The target is a DNA polymerase ligase N-terminal domain-containing protein from Dactylosporangium.

Target sequence: MDDQGRATFVLHEHAKPRHHFDLRLEEDGVLRSWAVPRGLPDDPRHNRLAVAVPDHDLEHLTYTDADKSIADIGWWQEVDRNDKRIVFTLHGRGAPRTYALIRTDSDWLLHLMKA

Starting nanobody, numbered sequentially along the chain: QVQLVESGGGLVQAGGSLRLSCAVSGRTSRNFIIGWFRQAPGKEREFVAGILLRYNVRYVADSAKGRFTISRDNAKNSVYLQMDSLKPEDTALYYCAAVNMFRLNHIPKPEDYDYWGQGTQVTVSS

Folding the sequences together gives this model.
Amino acid sequence: MDDQGRATFVLHEHAKPRHHFDLRLEEDGVLRSWAVPRGLPDDPRHNRLAVAVPDHDLEHLTYTDADKSIADIGWWQEVDRNDKRIVFTLHGRGAPRTYALIRTDSDWLLHLMKA
Amino acid sequence: QVQLVESGGGLVQAGGSLRLSCAVSGRTSRNFIIGWFRQAPGKEREFVAGILLRYNVRYVADSAKGRFTISRDNAKNSVYLQMDSLKPEDTALYYCAAVNMFRLNHIPKPEDYDYWGQGTQVTVSS
Repeated sequence: MDDQGRATFVLHEHAKPRHHFDLRLEEDGVLRSWAVPRGLPDDPRHNRLAVAVPDHDLEHLTYTDADKSIADIGWWQEVDRNDKRIVFTLHGRGAPRTYALIRTDSDWLLHLMKA
Repeated sequence: QVQLVESGGGLVQAGGSLRLSCAVSGRTSRNFIIGWFRQAPGKEREFVAGILLRYNVRYVADSAKGRFTISRDNAKNSVYLQMDSLKPEDTALYYCAAVNMFRLNHIPKPEDYDYWGQGTQVTVSS
């Protein structure tokens, strides 16, 4: 049983109001959500802005319309967490990748961890 | 590896009701979305309603809202489309389709669904 009841994630891609992405992690019956205007980083040397947004209901996990699509989807696993950072591995359509969401004074940074 | 068999179609007068059934078998997963699509002659296949089994989340197309209800019976591995207040424009071949949510890009796009049934005809007379 590959899923084993593991928590899901989705990366939504939006065309409006400006092209951007939303990262959503299923936790405690909701989707913890961040807007990530430039999408997930693909280089550990270059962090991306992440803006925390309100939690979403689970019905948004696969919601799509003319301006919104699913860029990636799968399950996620927490590696480490404190009040300023969440380290997690995404098991999406490609090879697994580990990220950190790091809280700053006003927003978050999304960092790709080295393998 | 997933088989879908539709049933419940037929001829009904306008204003009537029908319940379509989709029997799901084979190597299934609670991560499947089971969707109903329909195709009228000369038209493209269109999404009607769907259900994400893992969370029991339902999706209903605007054309069907208030008239059609999607539901499931876990014990029978079946998904149902209850169609009420039927209109002649609902006349179509109705298909059940399935896709794992991890492969999905757009719920209403038939191109995203990997498994399809043979279809069941619904004809609504005036």

All structures and binding changes here were computed, not measured in the lab.

## Mutant 1: P108N

P108N in CDR3 was predicted to strengthen binding greatly and became the running best. Both residues only grazed target T64, so local contacts did not explain the gain. Elsewhere, binder Y59 gained a hydrogen bond to the target's E59 backbone and packing against Y63, while binder I107 lost its packing on target T62. Removing proline's backbone constraint may have let the loop settle differently.

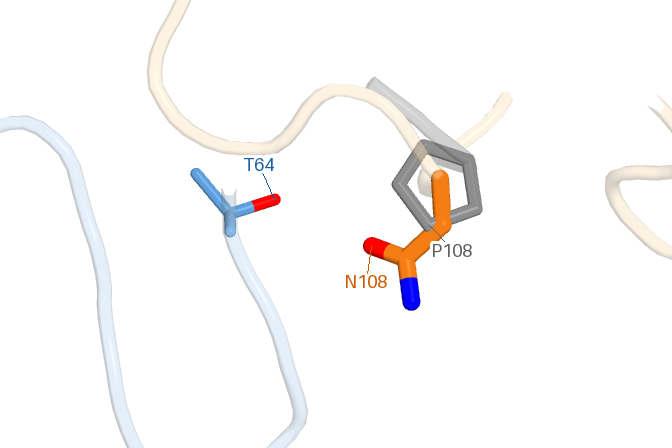
P108N near target T64, with the old side chain gray, the new one orange and target residues blue. Each close-up shows one of several predicted models, with close polar atoms joined by dashes; the text follows the consensus of the predictions, so the two can differ.

## Mutant 2: S29R, R54H, F102K, I107D

Combining S29R, R54H, F102K and I107D gave a large predicted loss, with no reliable placement of the binder. Previously, binder F102 lay against target T8, I73 and G74, and binder R54 hydrogen-bonded to the target backbone at D2 and R6. Lysine plausibly suited that largely nonpolar patch poorly, but no single edit could be blamed.

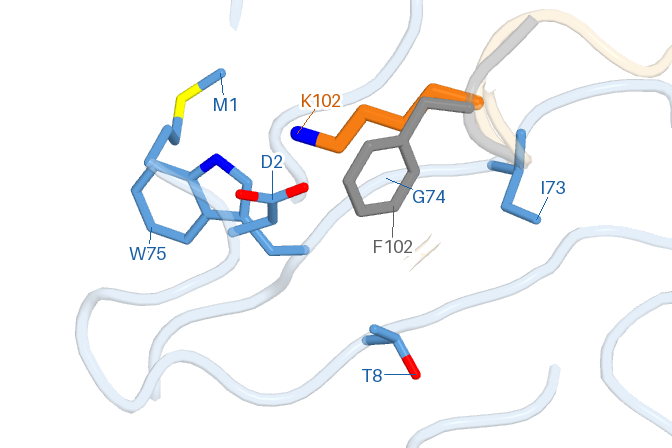
F102K laid onto the earlier pose, near target T8, I73, G74 and W75.

## Mutant 3: R54F

R54F in CDR2 came out far behind in the prediction. Arginine had packed against target T8 and bonded to the D2 and R6 backbone, whereas phenylalanine merely brushed target M1. Its ring cannot donate those hydrogen bonds, which probably loosened the hold on the target's N-terminal loop. Binder R30 also lost its salt bridge to target D3.

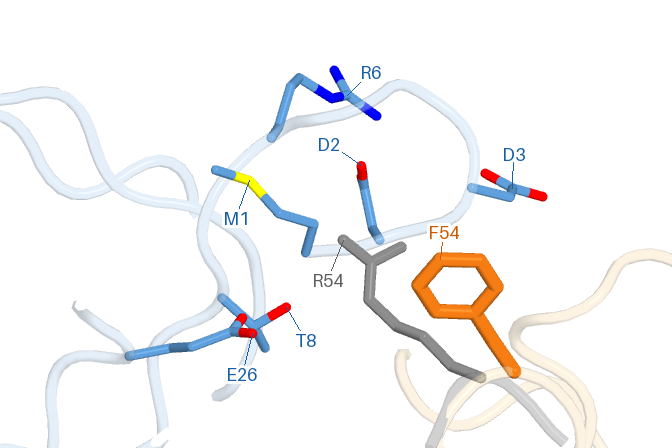
R54F beside target M1, D2, R6 and T8.

## Mutant 4: L52I, Y59F, N100S, H106D

With L52I, Y59F, N100S and H106D, predicted binding was sharply reduced. Binder Y59 had hydrogen-bonded to target E59 and T62, but phenylalanine hardly reached either. Binder D106 gained a hydrogen bond to target T64, while I52 stayed marginal and position 100 still made no stable contact. The lost hydroxyl was one suspect among four edits.

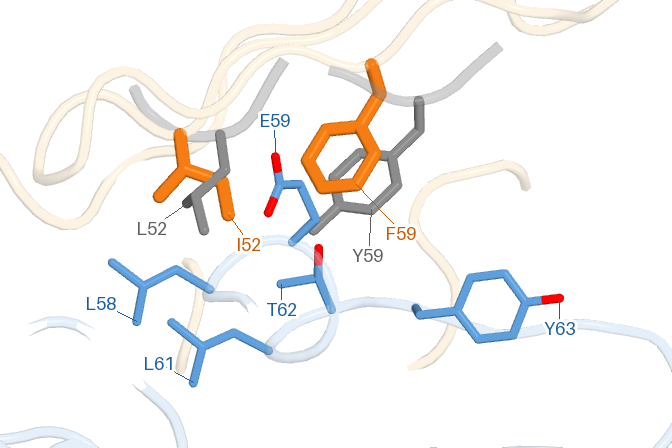
Y59F and L52I near target E59, L61, T62 and Y63.

## Mutant 5: L52R

The CDR2 mutant L52R was predicted to bind far worse and had no dependable pose. Leucine had only skimmed target L61 and T62. A longer, charged side chain may have found neither room nor a partner there.

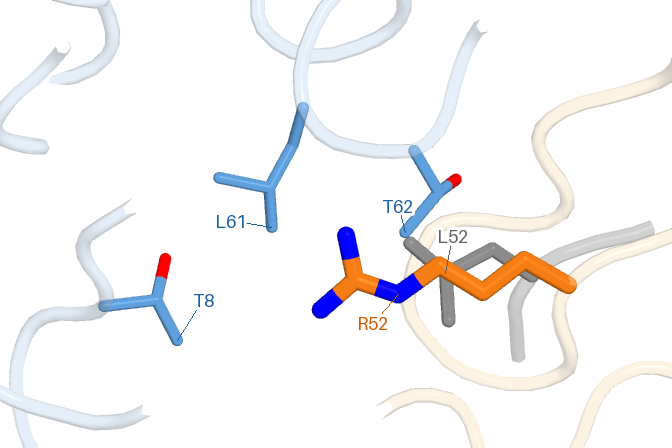
L52R near target T8, L61 and T62.

## Mutant 6: Y59F

Y59F alone was predicted to weaken binding. The CDR2 ring still rested against target T62 and Y63, but lost its packing on E59 and its hydrogen bonds to T62 and the E59 backbone. This suggested that the hydroxyl mattered, and that other edits contributed to mutant 4's larger loss.

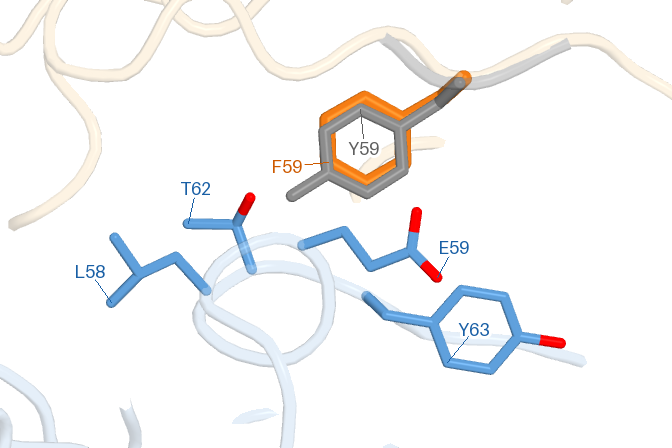
Y59F beside target E59, T62 and Y63.

## Mutant 7: N31R

N31R in CDR1 left predicted binding essentially unchanged and was not kept. Asparagine had grazed target D2 and D3; arginine formed a salt bridge with D3 and hydrogen bonds to target T8 and the D3 and R6 backbone. However, binder R30 lost its own bridge to D3, and binder R54 and M101 lost packing. The new contacts apparently just replaced old ones.

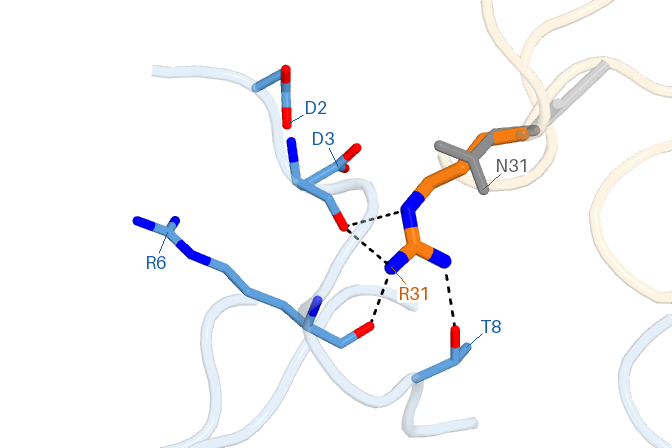
N31R near target D2, D3, R6 and T8.

## Mutant 8: I33V, L52T, Y55I, Y59R

Together, I33V, L52T, Y55I and Y59R produced a large predicted loss. Binder I55 still touched target L58 and L61 but lacked tyrosine's hydrogen bonds to T8 and E26, and binder R59 retained only packing on target Y63. At target T62, binder T52 added a hydrogen bond while V33 nearly lost contact. Losing both tyrosines was a plausible, unisolated cause.

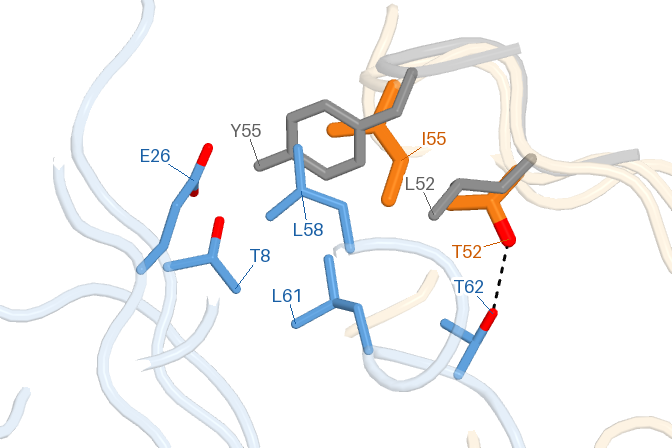
Y55I and L52T near target T8, E26, L58, L61 and T62.

## Mutant 9: I107T

I107T in CDR3 improved predicted binding and joined P108N in the running best. The residue kept its backbone hydrogen bond to target T64 and added a bond to the target's T62 backbone. Threonine is branched like isoleucine, and its hydroxyl probably gave an underused side chain a polar role.

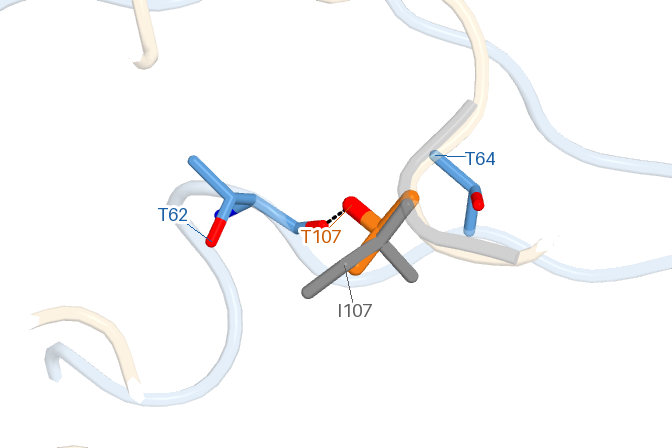
I107T beside target T62 and T64.

## Mutant 10: Y55R

Y55R in CDR2 was predicted to weaken binding greatly. Tyrosine had hydrogen-bonded to target T8 and E26 while lying against E26, L58 and L61. Arginine kept the L58 contact and formed a salt bridge with E26, as binder R54 now did too. In this pose, charge pairing apparently could not make up for the lost T8 and L61 contacts.

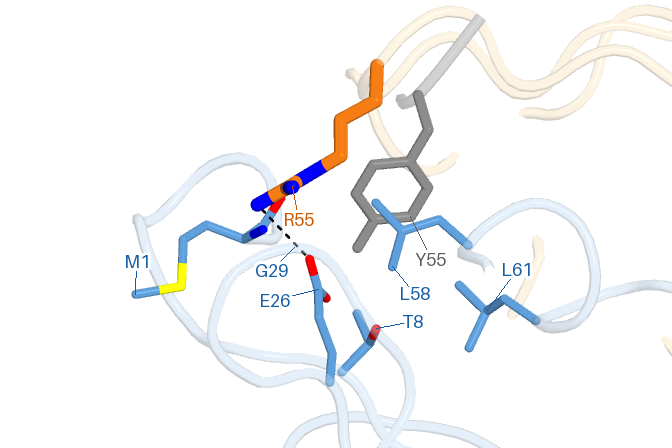
Y55R near target T8, E26, L58 and L61.

## Mutant 11: R54G, Y59F, N105K, N108D

The set R54G, Y59F, N105K and N108D came out behind in the prediction. Glycine gave up packing on target T8 and W75, phenylalanine lost the hydroxyl's bonds, and lysine lost the bond to target R93. Binder D108 remained peripheral. Y59F had already been unfavorable alone, but the other edits' shares were unclear.

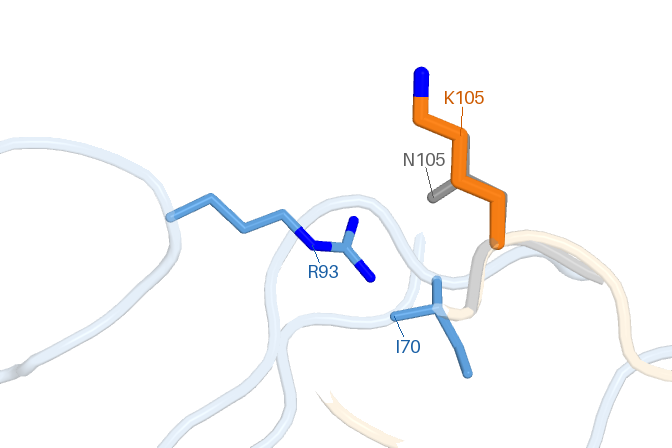
N105K beside target I70 and R93.

## Mutant 12: I33L, L52I, R54G, N105D

I33L, L52I, R54G and N105D together reduced predicted binding. Binder D105 formed a salt bridge with target R93, and binder I52 took up packing on target T62. But binder L33 and G54 made no lasting contacts, and Y55 lost packing on target E26 and L58. Those losses seemingly outweighed the new charge pair.

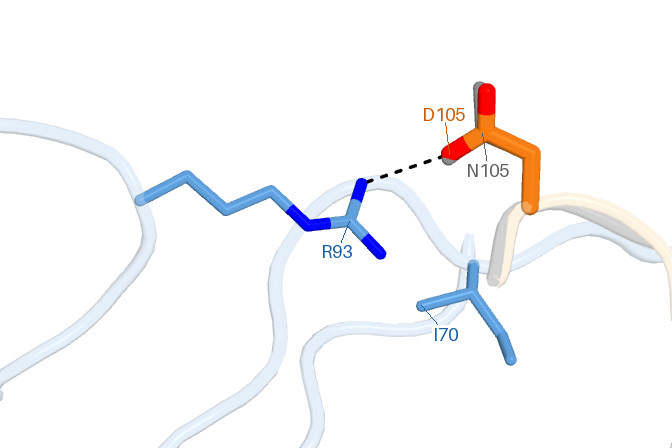
N105D beside target I70 and R93.

## Mutant 13: N105V

With N105V in CDR3, predicted binding was about the same, so the running best stood. Valine lost the hydrogen bond to target R93 but preserved the backbone-to-backbone bond with target I70, suggesting that the side-chain bond was dispensable.

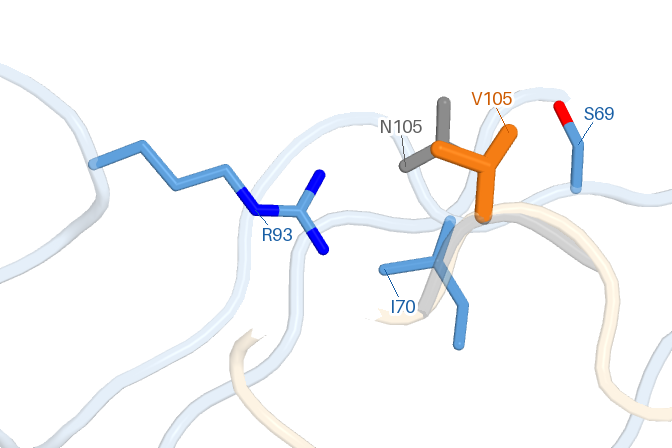
N105V near target S69, I70 and R93.

## Mutant 14: N105S

N105S came out roughly level in the prediction and was not kept. Again, the bond to target R93 disappeared while the main-chain bond to I70 survived. Tolerance of both polar serine and nonpolar valine suggested that this position worked mainly through its backbone.

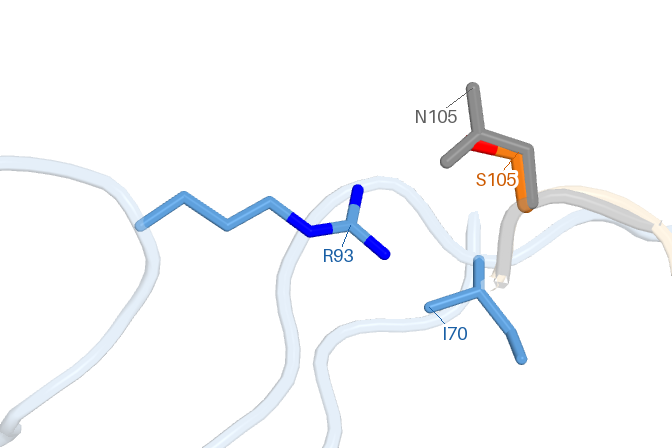
N105S beside target I70 and R93.

## Mutant 15: Y55R, Y59R, R103P, L104Y

The mutant carrying Y55R, Y59R, R103P and L104Y was predicted to bind much worse and could not be placed reliably. It replaced both hydrogen-bonding CDR2 tyrosines, plus the leucine that had rested on target T62 and I70. Proline may also have distorted CDR3, although Y55R alone had already caused a large loss.

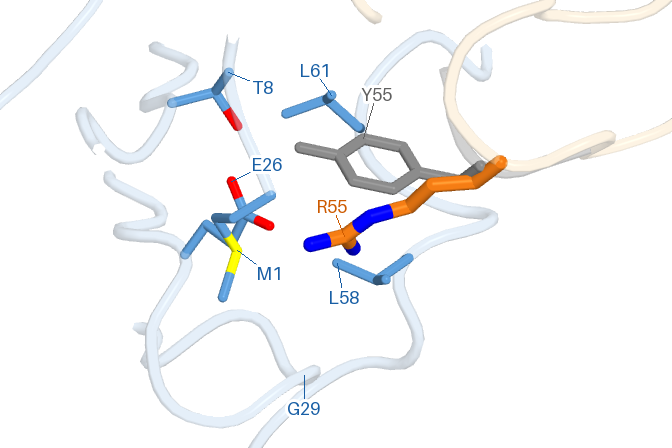
Y55R laid onto the earlier pose, near target T8, E26, L58 and L61.

## Mutant 16: Y55R, V57I, F102L, N105V

Y55R, V57I, F102L and N105V together gave a predicted gain, and all four entered the running best. The pose shifted. Binder R55 formed a salt bridge with target E26, packed against A7 and bonded to the G5 backbone. Position 57 moved from target E59 onto T8, L58 and L61, which binder Y55 had previously contacted.

Binder L102 lay against target G92 and R93 instead of the patch around I73, and V105 kept its backbone bond. Framework K65 gained a salt bridge to target E59, while binder Y59 lost its two earlier hydrogen bonds.

Isoleucine may have taken over tyrosine's hydrophobic role, making arginine useful where it had been harmful alone, but no mutant isolated that pairing.

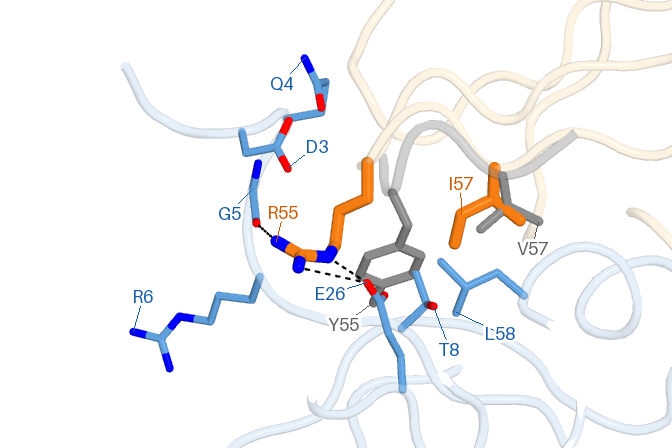
Y55R and V57I near target G5, T8, E26 and L58, with the old binder laid onto the new pose.

## Mutant 17: R55H

R55H fell far behind in the prediction. Histidine hydrogen-bonded to target E26 and touched L58, but lost the salt bridge and the contacts with target G5 and A7. The pose shifted again, taking binder R54 away from target R6 and W75. Shorter and mostly neutral, histidine probably could not span the same partners.

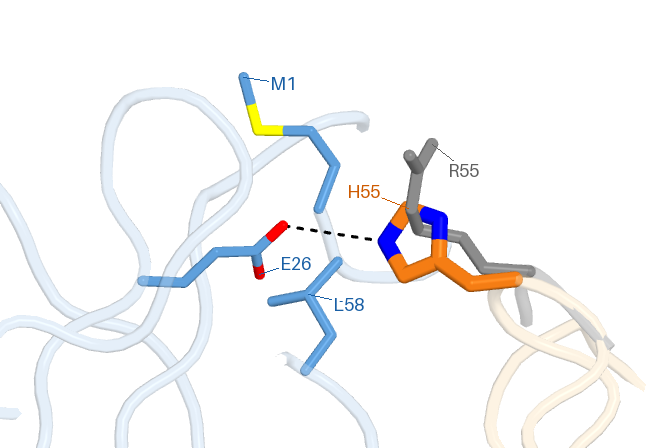
R55H near target M1, E26 and L58, with the old binder laid onto the new pose.

## The overall best and what the predictions favor

Mutant 16 was the overall best, predicted to bind far better than the start. It carried Y55R, V57I, F102L, N105V, I107T and P108N.

Final sequence: QVQLVESGGGLVQAGGSLRLSCAVSGRTSRNFIIGWFRQAPGKEREFVAGILLRRNIRYVADSAKGRFTISRDNAKNSVYLQMDSLKPEDTALYYCAAVNMLRLVHTNKPEDYDYWGQGTQVTVSS

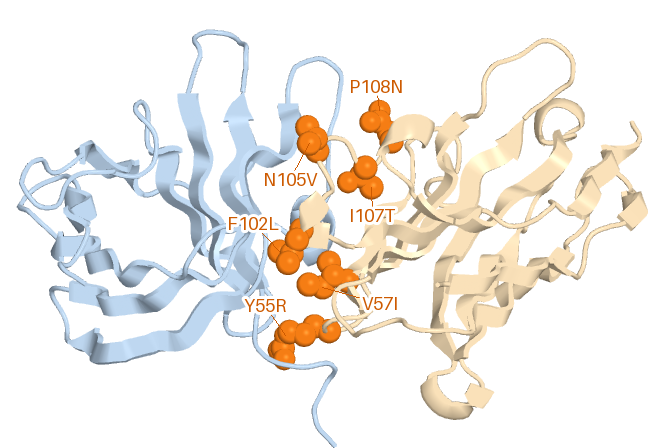
The final complex, with the target pale blue, the binder pale orange and side chains differing from the start as orange spheres.

In CDR2, the predictions favored arginine at 54 against target R6, T8 and W75, and tyrosine at 59 beside target T62 and Y63. They also favored a polar partner for target E26 together with hydrophobic cover for L58 and L61. Binder Y55 supplied both initially, while R55 and I57 divided the work in the final pose.

In CDR3, the favored design placed hydrophobic M101, L102 and L104 against target I73, G92/R93 and I70, respectively. Position 105 tolerated several side chains while bonding through its backbone. Threonine was preferred at 107, and asparagine over proline at 108.

The predictions argued against arginine at 52, phenylalanine at 54 or 59, histidine in place of R55, and Y55R without accompanying edits. An added salt bridge brought no dependable gain when existing packing and hydrogen bonds were lost along the way.